# Reading a minibinder's interface with the copper chaperone PCu(A)C

The target, PCu(A)C from Pseudomonadota: MHKTAFLFRFVTSICLAGWLGIAHAEVKMTDAWVRASNPGQSVGAAYVTLSSTQEVTLVYVETERAGSVEMHSMTMENGIMKMRSMEELTVPAGKPVKLAPGGLHLMLFELPTPFKTGEQVKFRLCFKDKQGKITDQFVTMPVKAAP

The starting binder, 94 residues long: SVREDVIAQIKELIEELDELLAKVKALRAANSGSKKLVKKYKKIERSIQYVQILFEDMIDVVKESDDDAYIKYILFFAKFMSKEFKKKIAKKLQ

The two are predicted to dock like this:
């Protein structure tokens, strides 16, 4: 009886510990780019497609190349174009979120130097999972001329 | 074509905002001794540059669209935004 009860508790503990120790949600970042700036321009824009197998929320973005980064949306509502600043951006499980011209984008403020075509810009993105755990991911984005 | 004409007109709106931006930058330079006015003008410059990026986004959307009615509506809205924005800035510069 003691040996049987011990084995049951040991197996239960291993399963729970293994289940709790499962890997972090990793966000796939594709089609990432920064819009090239004109001389004297101190505001910029960046774009990226985010996809994840698990639901996460983008809660913070920064780069050393800007004083701040904000998440913004441009939507058409009842025939009127609306522009909104967002505190966070949800990435649903299995549904890519596209930050692209005319929709969602990253606005970059207080650029100390303009972005020149061919440069690479490193961003830190902070994601929150459903359990409230924050993880950082990095992406390096090429600077491209407007299309 | 309709697409090319709309793109050219939105680019003209961006150039008009460049002229306004240069004017505001000159005002900031002329008032460099006032931290309050420098902060005010920097905020206005930031908003001008933000609207210019939105117009560049609209050009990108026009390039990808096959709907002439939608393309013409984008131009109408860009002109409306430019006009209302310039009125707002003119008030702030009084």

The site spans several target strands and loops. It includes a polar stretch from Gly40 to Ser42, a mostly nonpolar patch around Val43 and Met107, a region where Arg35 and Tyr47 lie near Pro101, and a methionine-rich hairpin bearing Met74, Met76, Met81 and Met83. The binder's helix 2 runs across the site, and its helix 3 meets the hairpin.

All structures and binding outcomes here come from computation, and none from measurement. Each mutant is made from and compared with the baseline, the best design so far.

## Helix 2 beside target Arg35

Arg46→Ala with Glu56→Gln gives stronger predicted binding. Binder Arg46 rests against target Val43 and Phe109, whereas alanine only grazes Val43. Gln56 stays against target Arg35 but lacks glutamate's salt bridge. The binder also loses Lys25's hydrogen bond to target Gly40 and Met58's packing against target Met81. These losses do not explain the gain, and neither edit can be credited alone. Both enter the baseline.

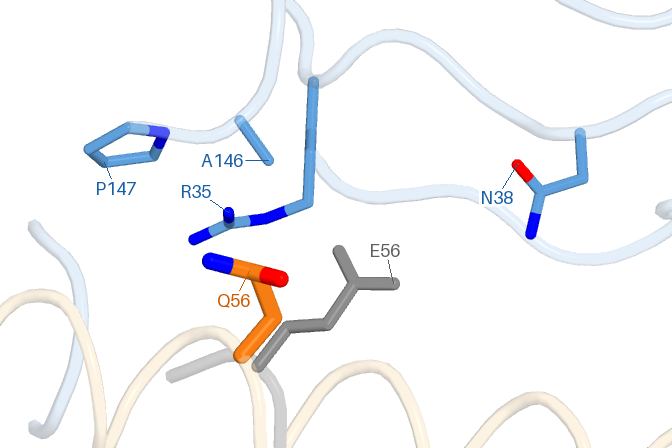
Glu56→Gln near target Arg35 and Pro147, with the old side chain gray, the new one orange and target residues blue. Only one of the repeated predictions is pictured each time, with dashes for its possible hydrogen bonds; the text counts only contacts that most of the models share.

With Asp60→Arg, predicted binding is weaker. Both side chains touch target Pro101 and Pro147, but only aspartate forms a salt bridge with Arg35. Placing a positive charge beside that target arginine probably causes repulsion. The baseline keeps Asp60.

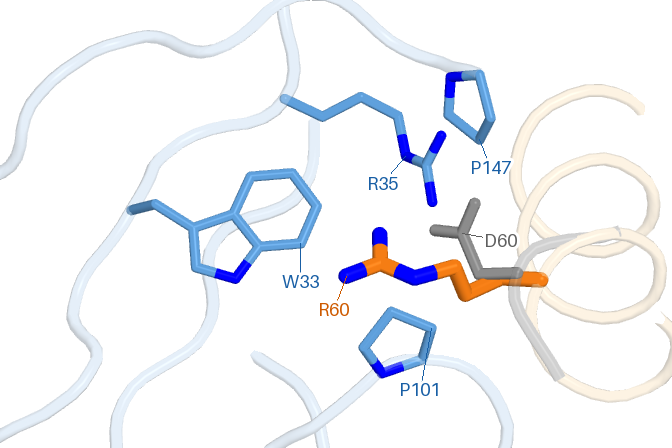
Asp60→Arg among target Trp33, Arg35, Pro101 and Pro147.

## The middle of helix 2 and its neighbours

Ile53→Leu with Leu54→Phe makes predicted binding far weaker. Leu53 covers target Val43 and Gly44 as isoleucine does, and Phe54 reaches target Met74 as well as Met83. However, binder Gln49 loses its hydrogen bond to the Val43 backbone. The new shapes may shift how the helix sits, and neither is kept.

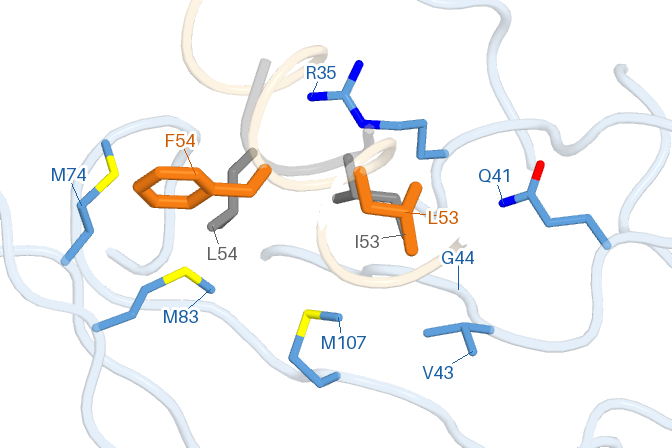
Ile53→Leu and Leu54→Phe with target Val43, Gly44, Met74 and Met83.

Pairing Ile53→Leu with Phe77→Tyr weakens predicted binding, so the baseline stands. On helix 3, Tyr77 adds a hydrogen bond to the backbone of target Met81 but gives up contact with Ile80. Binder Gln49 again loses its bond to target Val43. Leucine, which branches farther from the backbone than isoleucine, is a suspect in both mutants, though it is never tested alone.

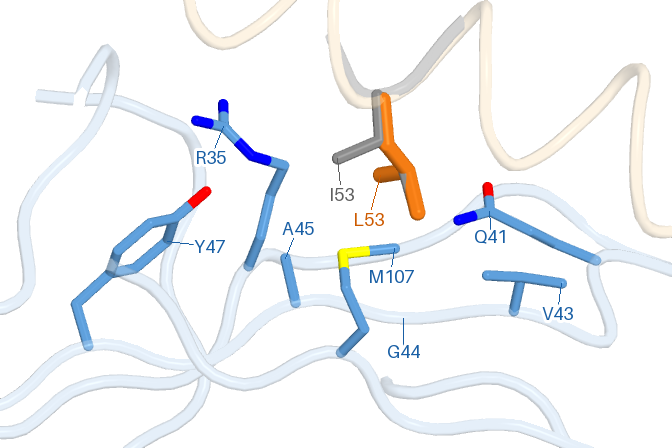
Ile53→Leu near target Val43, Gly44 and Met107.

Lys25→Thr with Asp57→Ile leaves predicted binding far weaker. On helix 1, threonine loses only a glancing contact with target Gly40. Binder Asp57 has a salt bridge to target Arg35 and hydrogen bonds to Tyr47 and the Gly102 backbone. Isoleucine makes none of these, lying instead against target Met74, Pro101 and His105. A branched, nonpolar group may fit poorly among those polar partners. Both edits are dropped.

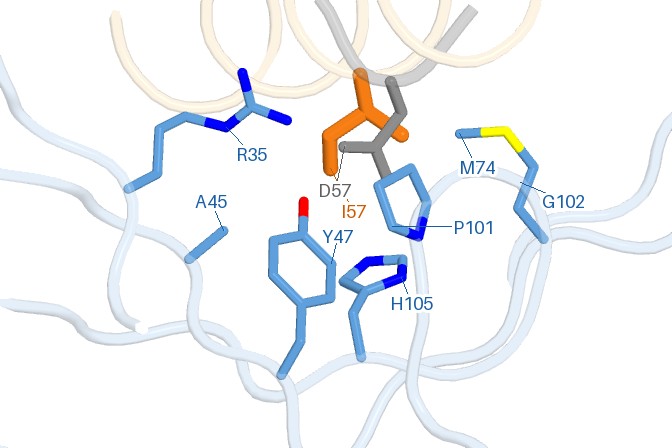
Asp57→Ile among target Arg35, Tyr47, Met74, Pro101 and His105.

After Gln49→Glu and Asp57→Glu, predicted binding is about the same. Glu49 retains hydrogen bonds to target Ser42 and Val43 while losing one to Gly40. Glu57 keeps the bonds to target Tyr47 and Gly102 and trades the Arg35 salt bridge for a hydrogen bond to His105. Much of the polar network survives, which may explain the tolerance. The baseline is unchanged.

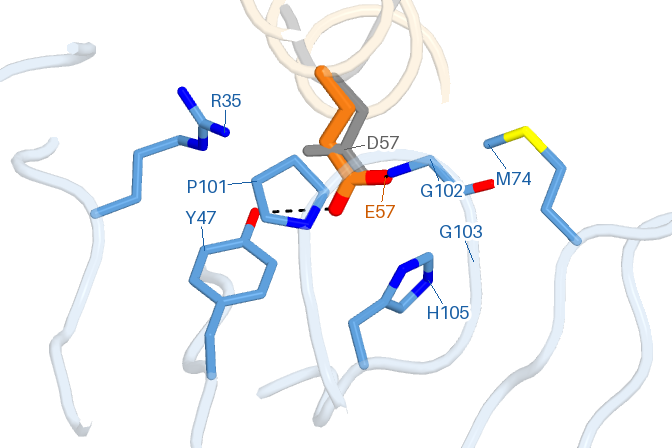
Asp57→Glu beside target Arg35, Tyr47, Gly102 and His105.

## The methionine-rich hairpin

Tyr73→Phe with Phe77→Ile leaves predicted binding essentially level. Lacking a hydroxyl, Phe73 loses the hydrogen bond to the backbone of target Gly79 but still touches Met76. Ile77 contacts target Met76 and Met81 in place of Ile80 and Met81, and the binder's own Met81 now meets target Met81. New packing may offset the lost bond. Neither edit is carried forward.

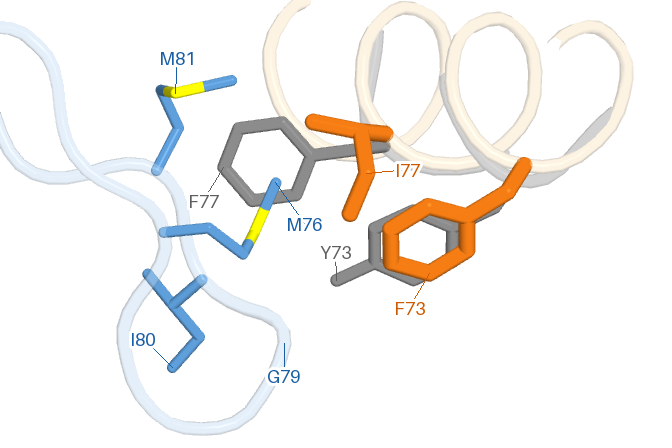
Phe77→Ile and Tyr73→Phe with target Met76, Gly79, Ile80 and Met81.

Ala46→Gly and Met58→Val together give weaker predicted binding and are set aside. Residue 46 still only brushes target Val43, and Val58 actually sits more firmly on target Met81, but binder Gln49 loses its bond to the Val43 backbone. Glycine and valine both favor helices less than the residues they replace, so a less stable helix 2 is a plausible cause.

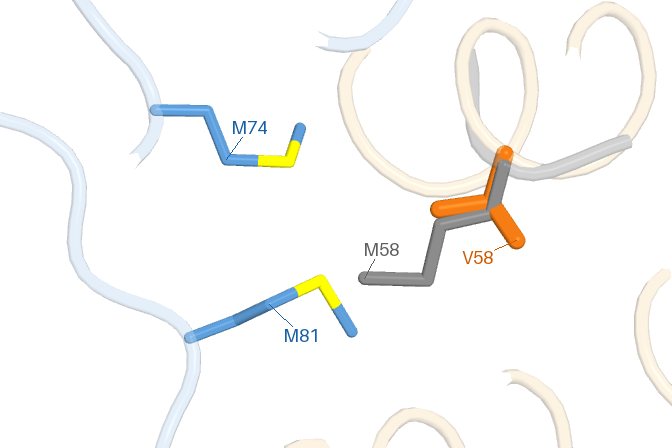
Met58→Val beside target Met74 and Met81.

With Phe80→Asn and Met81→Ala in the binder, predicted binding is stronger. Neither original side chain has a lasting contact with the target. Now Asn80 lightly touches target Gly79, while binder Ala81 and Leu54 both gain contact with target Met81. Less bulk on helix 3 may let the hairpin settle closer, although the two contributions cannot be separated. Both edits join the baseline.

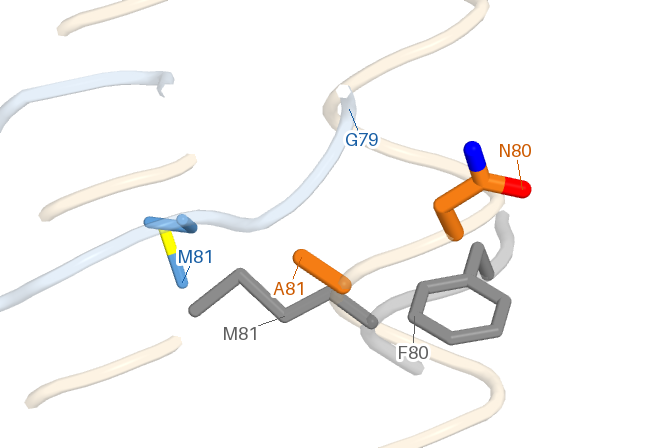
Binder edits Met81→Ala and Phe80→Asn near target Gly79 and Met81.

Phe77→Val strengthens predicted binding. In this baseline, phenylalanine touches target Met76 and Gly79; valine keeps both and adds Met81. Binder Tyr70 also gains contact with target Met76, and binder Tyr73 gains a hydrogen bond to the Gly79 backbone. This single edit earns the credit, probably because a compact nonpolar side chain lets its neighbours approach the hairpin. Val77 is carried forward.

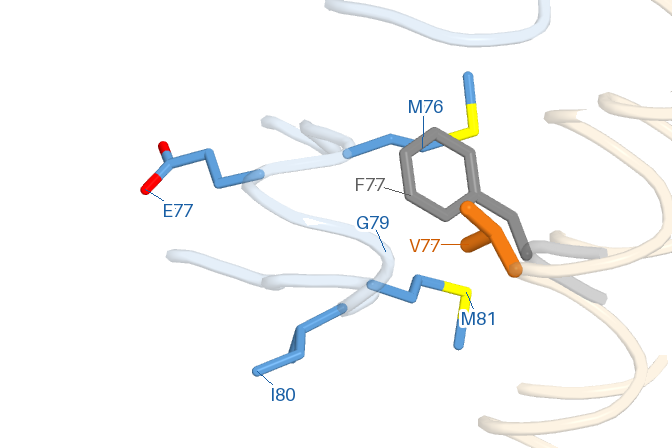
Phe77→Val among target Met76, Gly79 and Met81.

## The region around target Arg35 and Pro101

Gln56→Lys with Asp57→Ala makes little difference to predicted binding. Lys56 lies against target Arg35 as glutamine does. Ala57 touches only target Pro101, giving up the salt bridge and both hydrogen bonds. The contacts do not explain why this costs so little, but it suggests that lost bonds alone do not account for the earlier Ile57 mutant. The baseline stays.

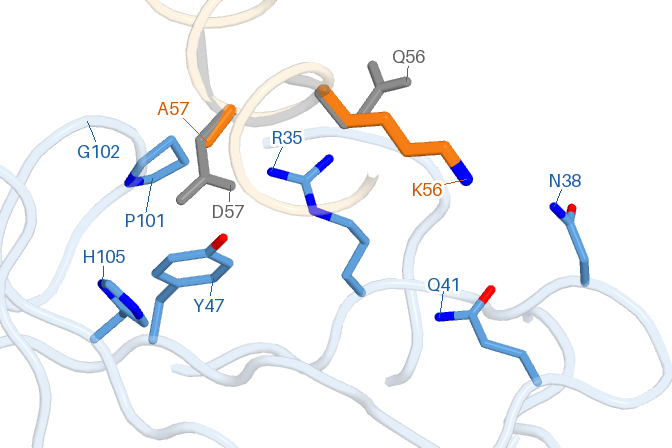
Asp57→Ala and Gln56→Lys with target Arg35, Tyr47, Pro101 and Gly102.

For Gln56→Arg with Asp60→Glu, predicted binding is roughly unchanged, and neither edit is kept. Arg56 leaves target Arg35 and hydrogen-bonds to the Pro147 backbone. Glu60 still touches target Pro101 and Pro147 but forms no salt bridge. That bridge appears dispensable here, which fits the idea that Arg60 suffers from its charge or size.

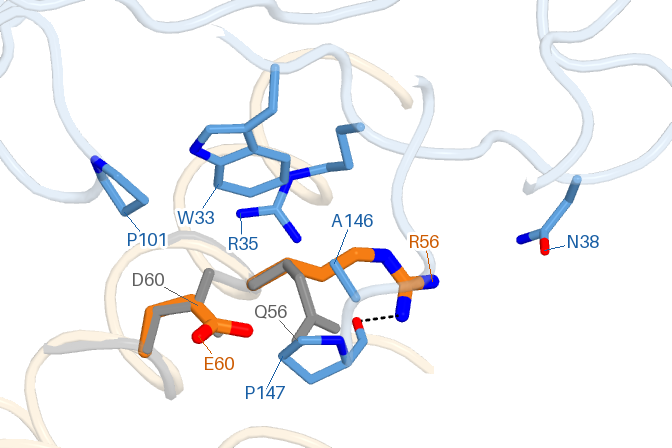
Asp60→Glu and Gln56→Arg near target Arg35, Pro101 and Pro147.

## Helix 2 along target Ser42 and Val43

Gln49→Ser with Asp57→Glu weakens predicted binding. Ser49 still touches target Gln41 and Val43 but loses glutamine's hydrogen bonds to Gly40 and Ser42. Glu57 makes the same contacts as when it is tolerated alongside Glu49. Serine's short reach is therefore the likelier cause, although the two mutants have different baselines. The pair is dropped.

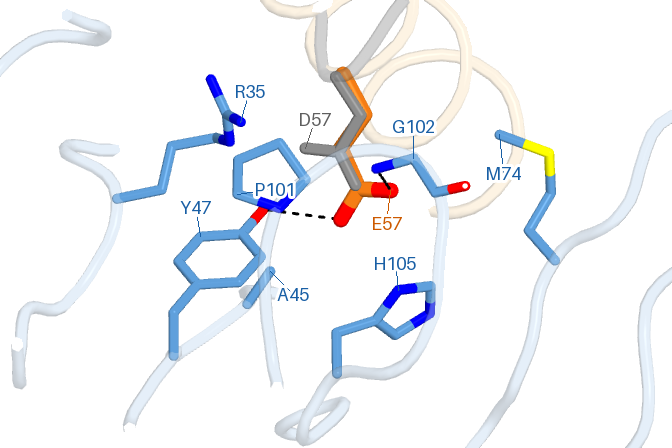
Asp57→Glu with target Arg35, Tyr47, Pro101 and His105.

With Ile53→Glu, predicted binding is weaker. Glutamate gains a salt bridge to target Arg35 and a hydrogen bond to Gln41, and it lies against Gly44 and Met107 rather than Val43 and Gly44. Stripping water from a charged group on this nonpolar patch probably costs more than the new bonds repay. Ile53 stays.

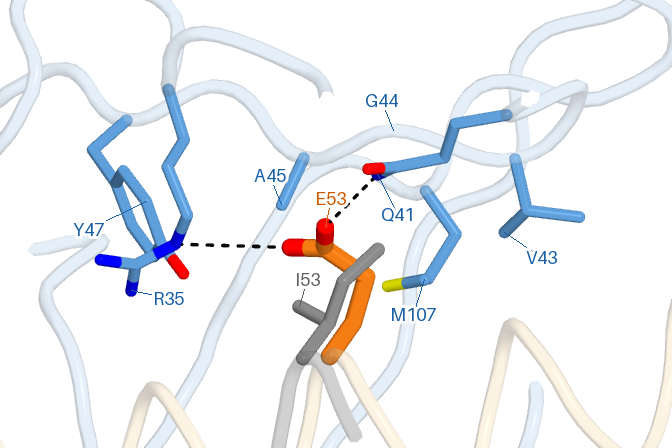
Ile53→Glu among target Arg35, Gln41, Val43, Gly44 and Met107.

Ile53→Phe with Leu54→Phe yields far weaker predicted binding and is discarded. Phe53 leaves target Val43 and Gly44 for Ala45, His105 and Met107. Phe54 touches the same methionines as leucine, while binder Met58 loses target Met74. Both mutants containing Phe54 fare very poorly, suggesting limited room for a ring, but both also alter position 53.

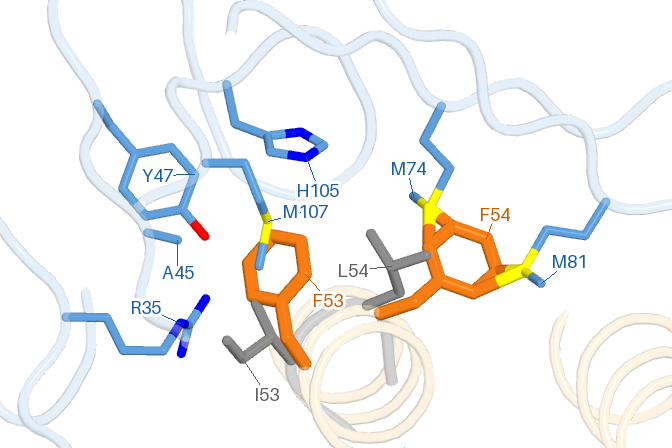
Ile53→Phe and Leu54→Phe near target Ala45, Met74, Met81, His105 and Met107.

After Gln49→Arg and Tyr50→Phe, predicted binding is far weaker. Arg49 remains against target Gln41 and Val43, and Phe50 against target His72, Met83 and Met107. What disappears is hydrogen bonding, from glutamine to Gly40 and Ser42 and from the tyrosine hydroxyl to His72. Those bonds probably matter, though the cost cannot be divided between the edits. Neither is kept.

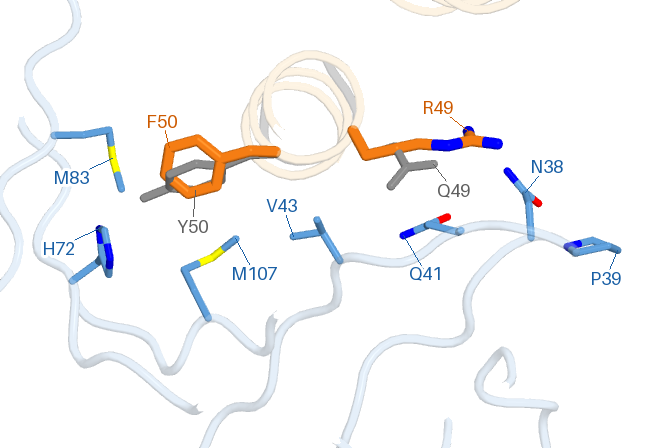
Tyr50→Phe and Gln49→Arg with target Gln41, Val43, His72, Met83 and Met107.

Gln49→His with Asp57→Met results in weaker predicted binding, so the baseline holds. His49 keeps the hydrogen bonds to target Ser42 but loses the one to Gly40. Met57 rests on target Tyr47, Pro101 and His105 without any polar bonds. As with isoleucine, a large nonpolar group may be unsuitable at 57, but histidine could share the blame.

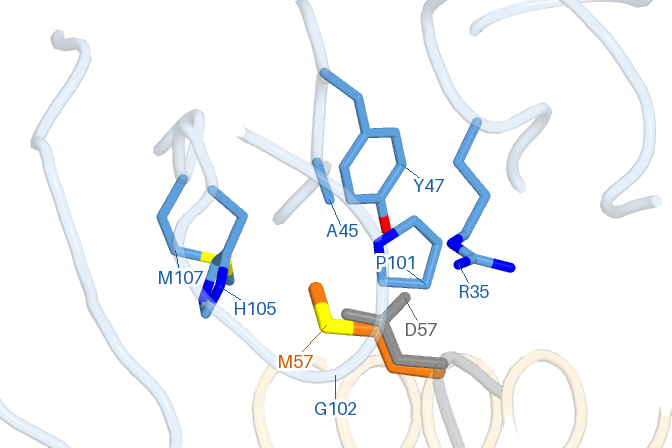
Asp57→Met beside target Arg35, Tyr47, Pro101 and His105.

## The whole interface

The best design carries Arg46→Ala, Glu56→Gln, Phe77→Val, Phe80→Asn and Met81→Ala. Its predicted binding is far stronger than the starting binder's, and its interface is modelled with confidence.

Its sequence: SVREDVIAQIKELIEELDELLAKVKALRAANSGSKKLVKKYKKIEASIQYVQILFQDMIDVVKESDDDAYIKYILFVAKNASKEFKKKIAKKLQ

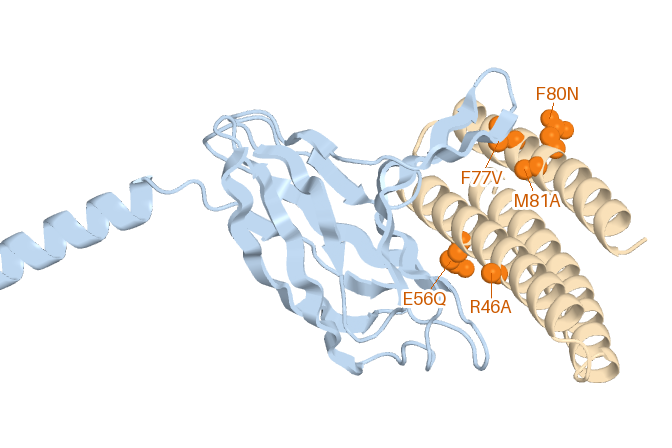
The final complex, with the target pale blue, the binder pale orange and side chains that differ from the start as orange spheres.

On binder helix 2, the predictions favor a side chain at 49 that can hydrogen-bond around target Ser42, such as glutamine or glutamate, and tyrosine at 50 facing target His72. They favor aliphatic residues next: Ile53 over target Val43 and Gly44, and Leu54 against the methionines. Aspartate suits 57 and 60, although neither salt bridge appears essential, and 56 tolerates several long polar side chains. On helix 3, the hairpin appears to prefer compact partners, most clearly Val77, along with the pair Asn80 and Ala81.

The predictions argue directly against glutamate at 53 and arginine at 60. With less certainty, because the edits come in pairs, they also disfavor lost hydrogen bonds at 49 and 50, leucine at 53, rings at 53 or 54, large nonpolar groups at 57, and poor helix formers at 46 and 58.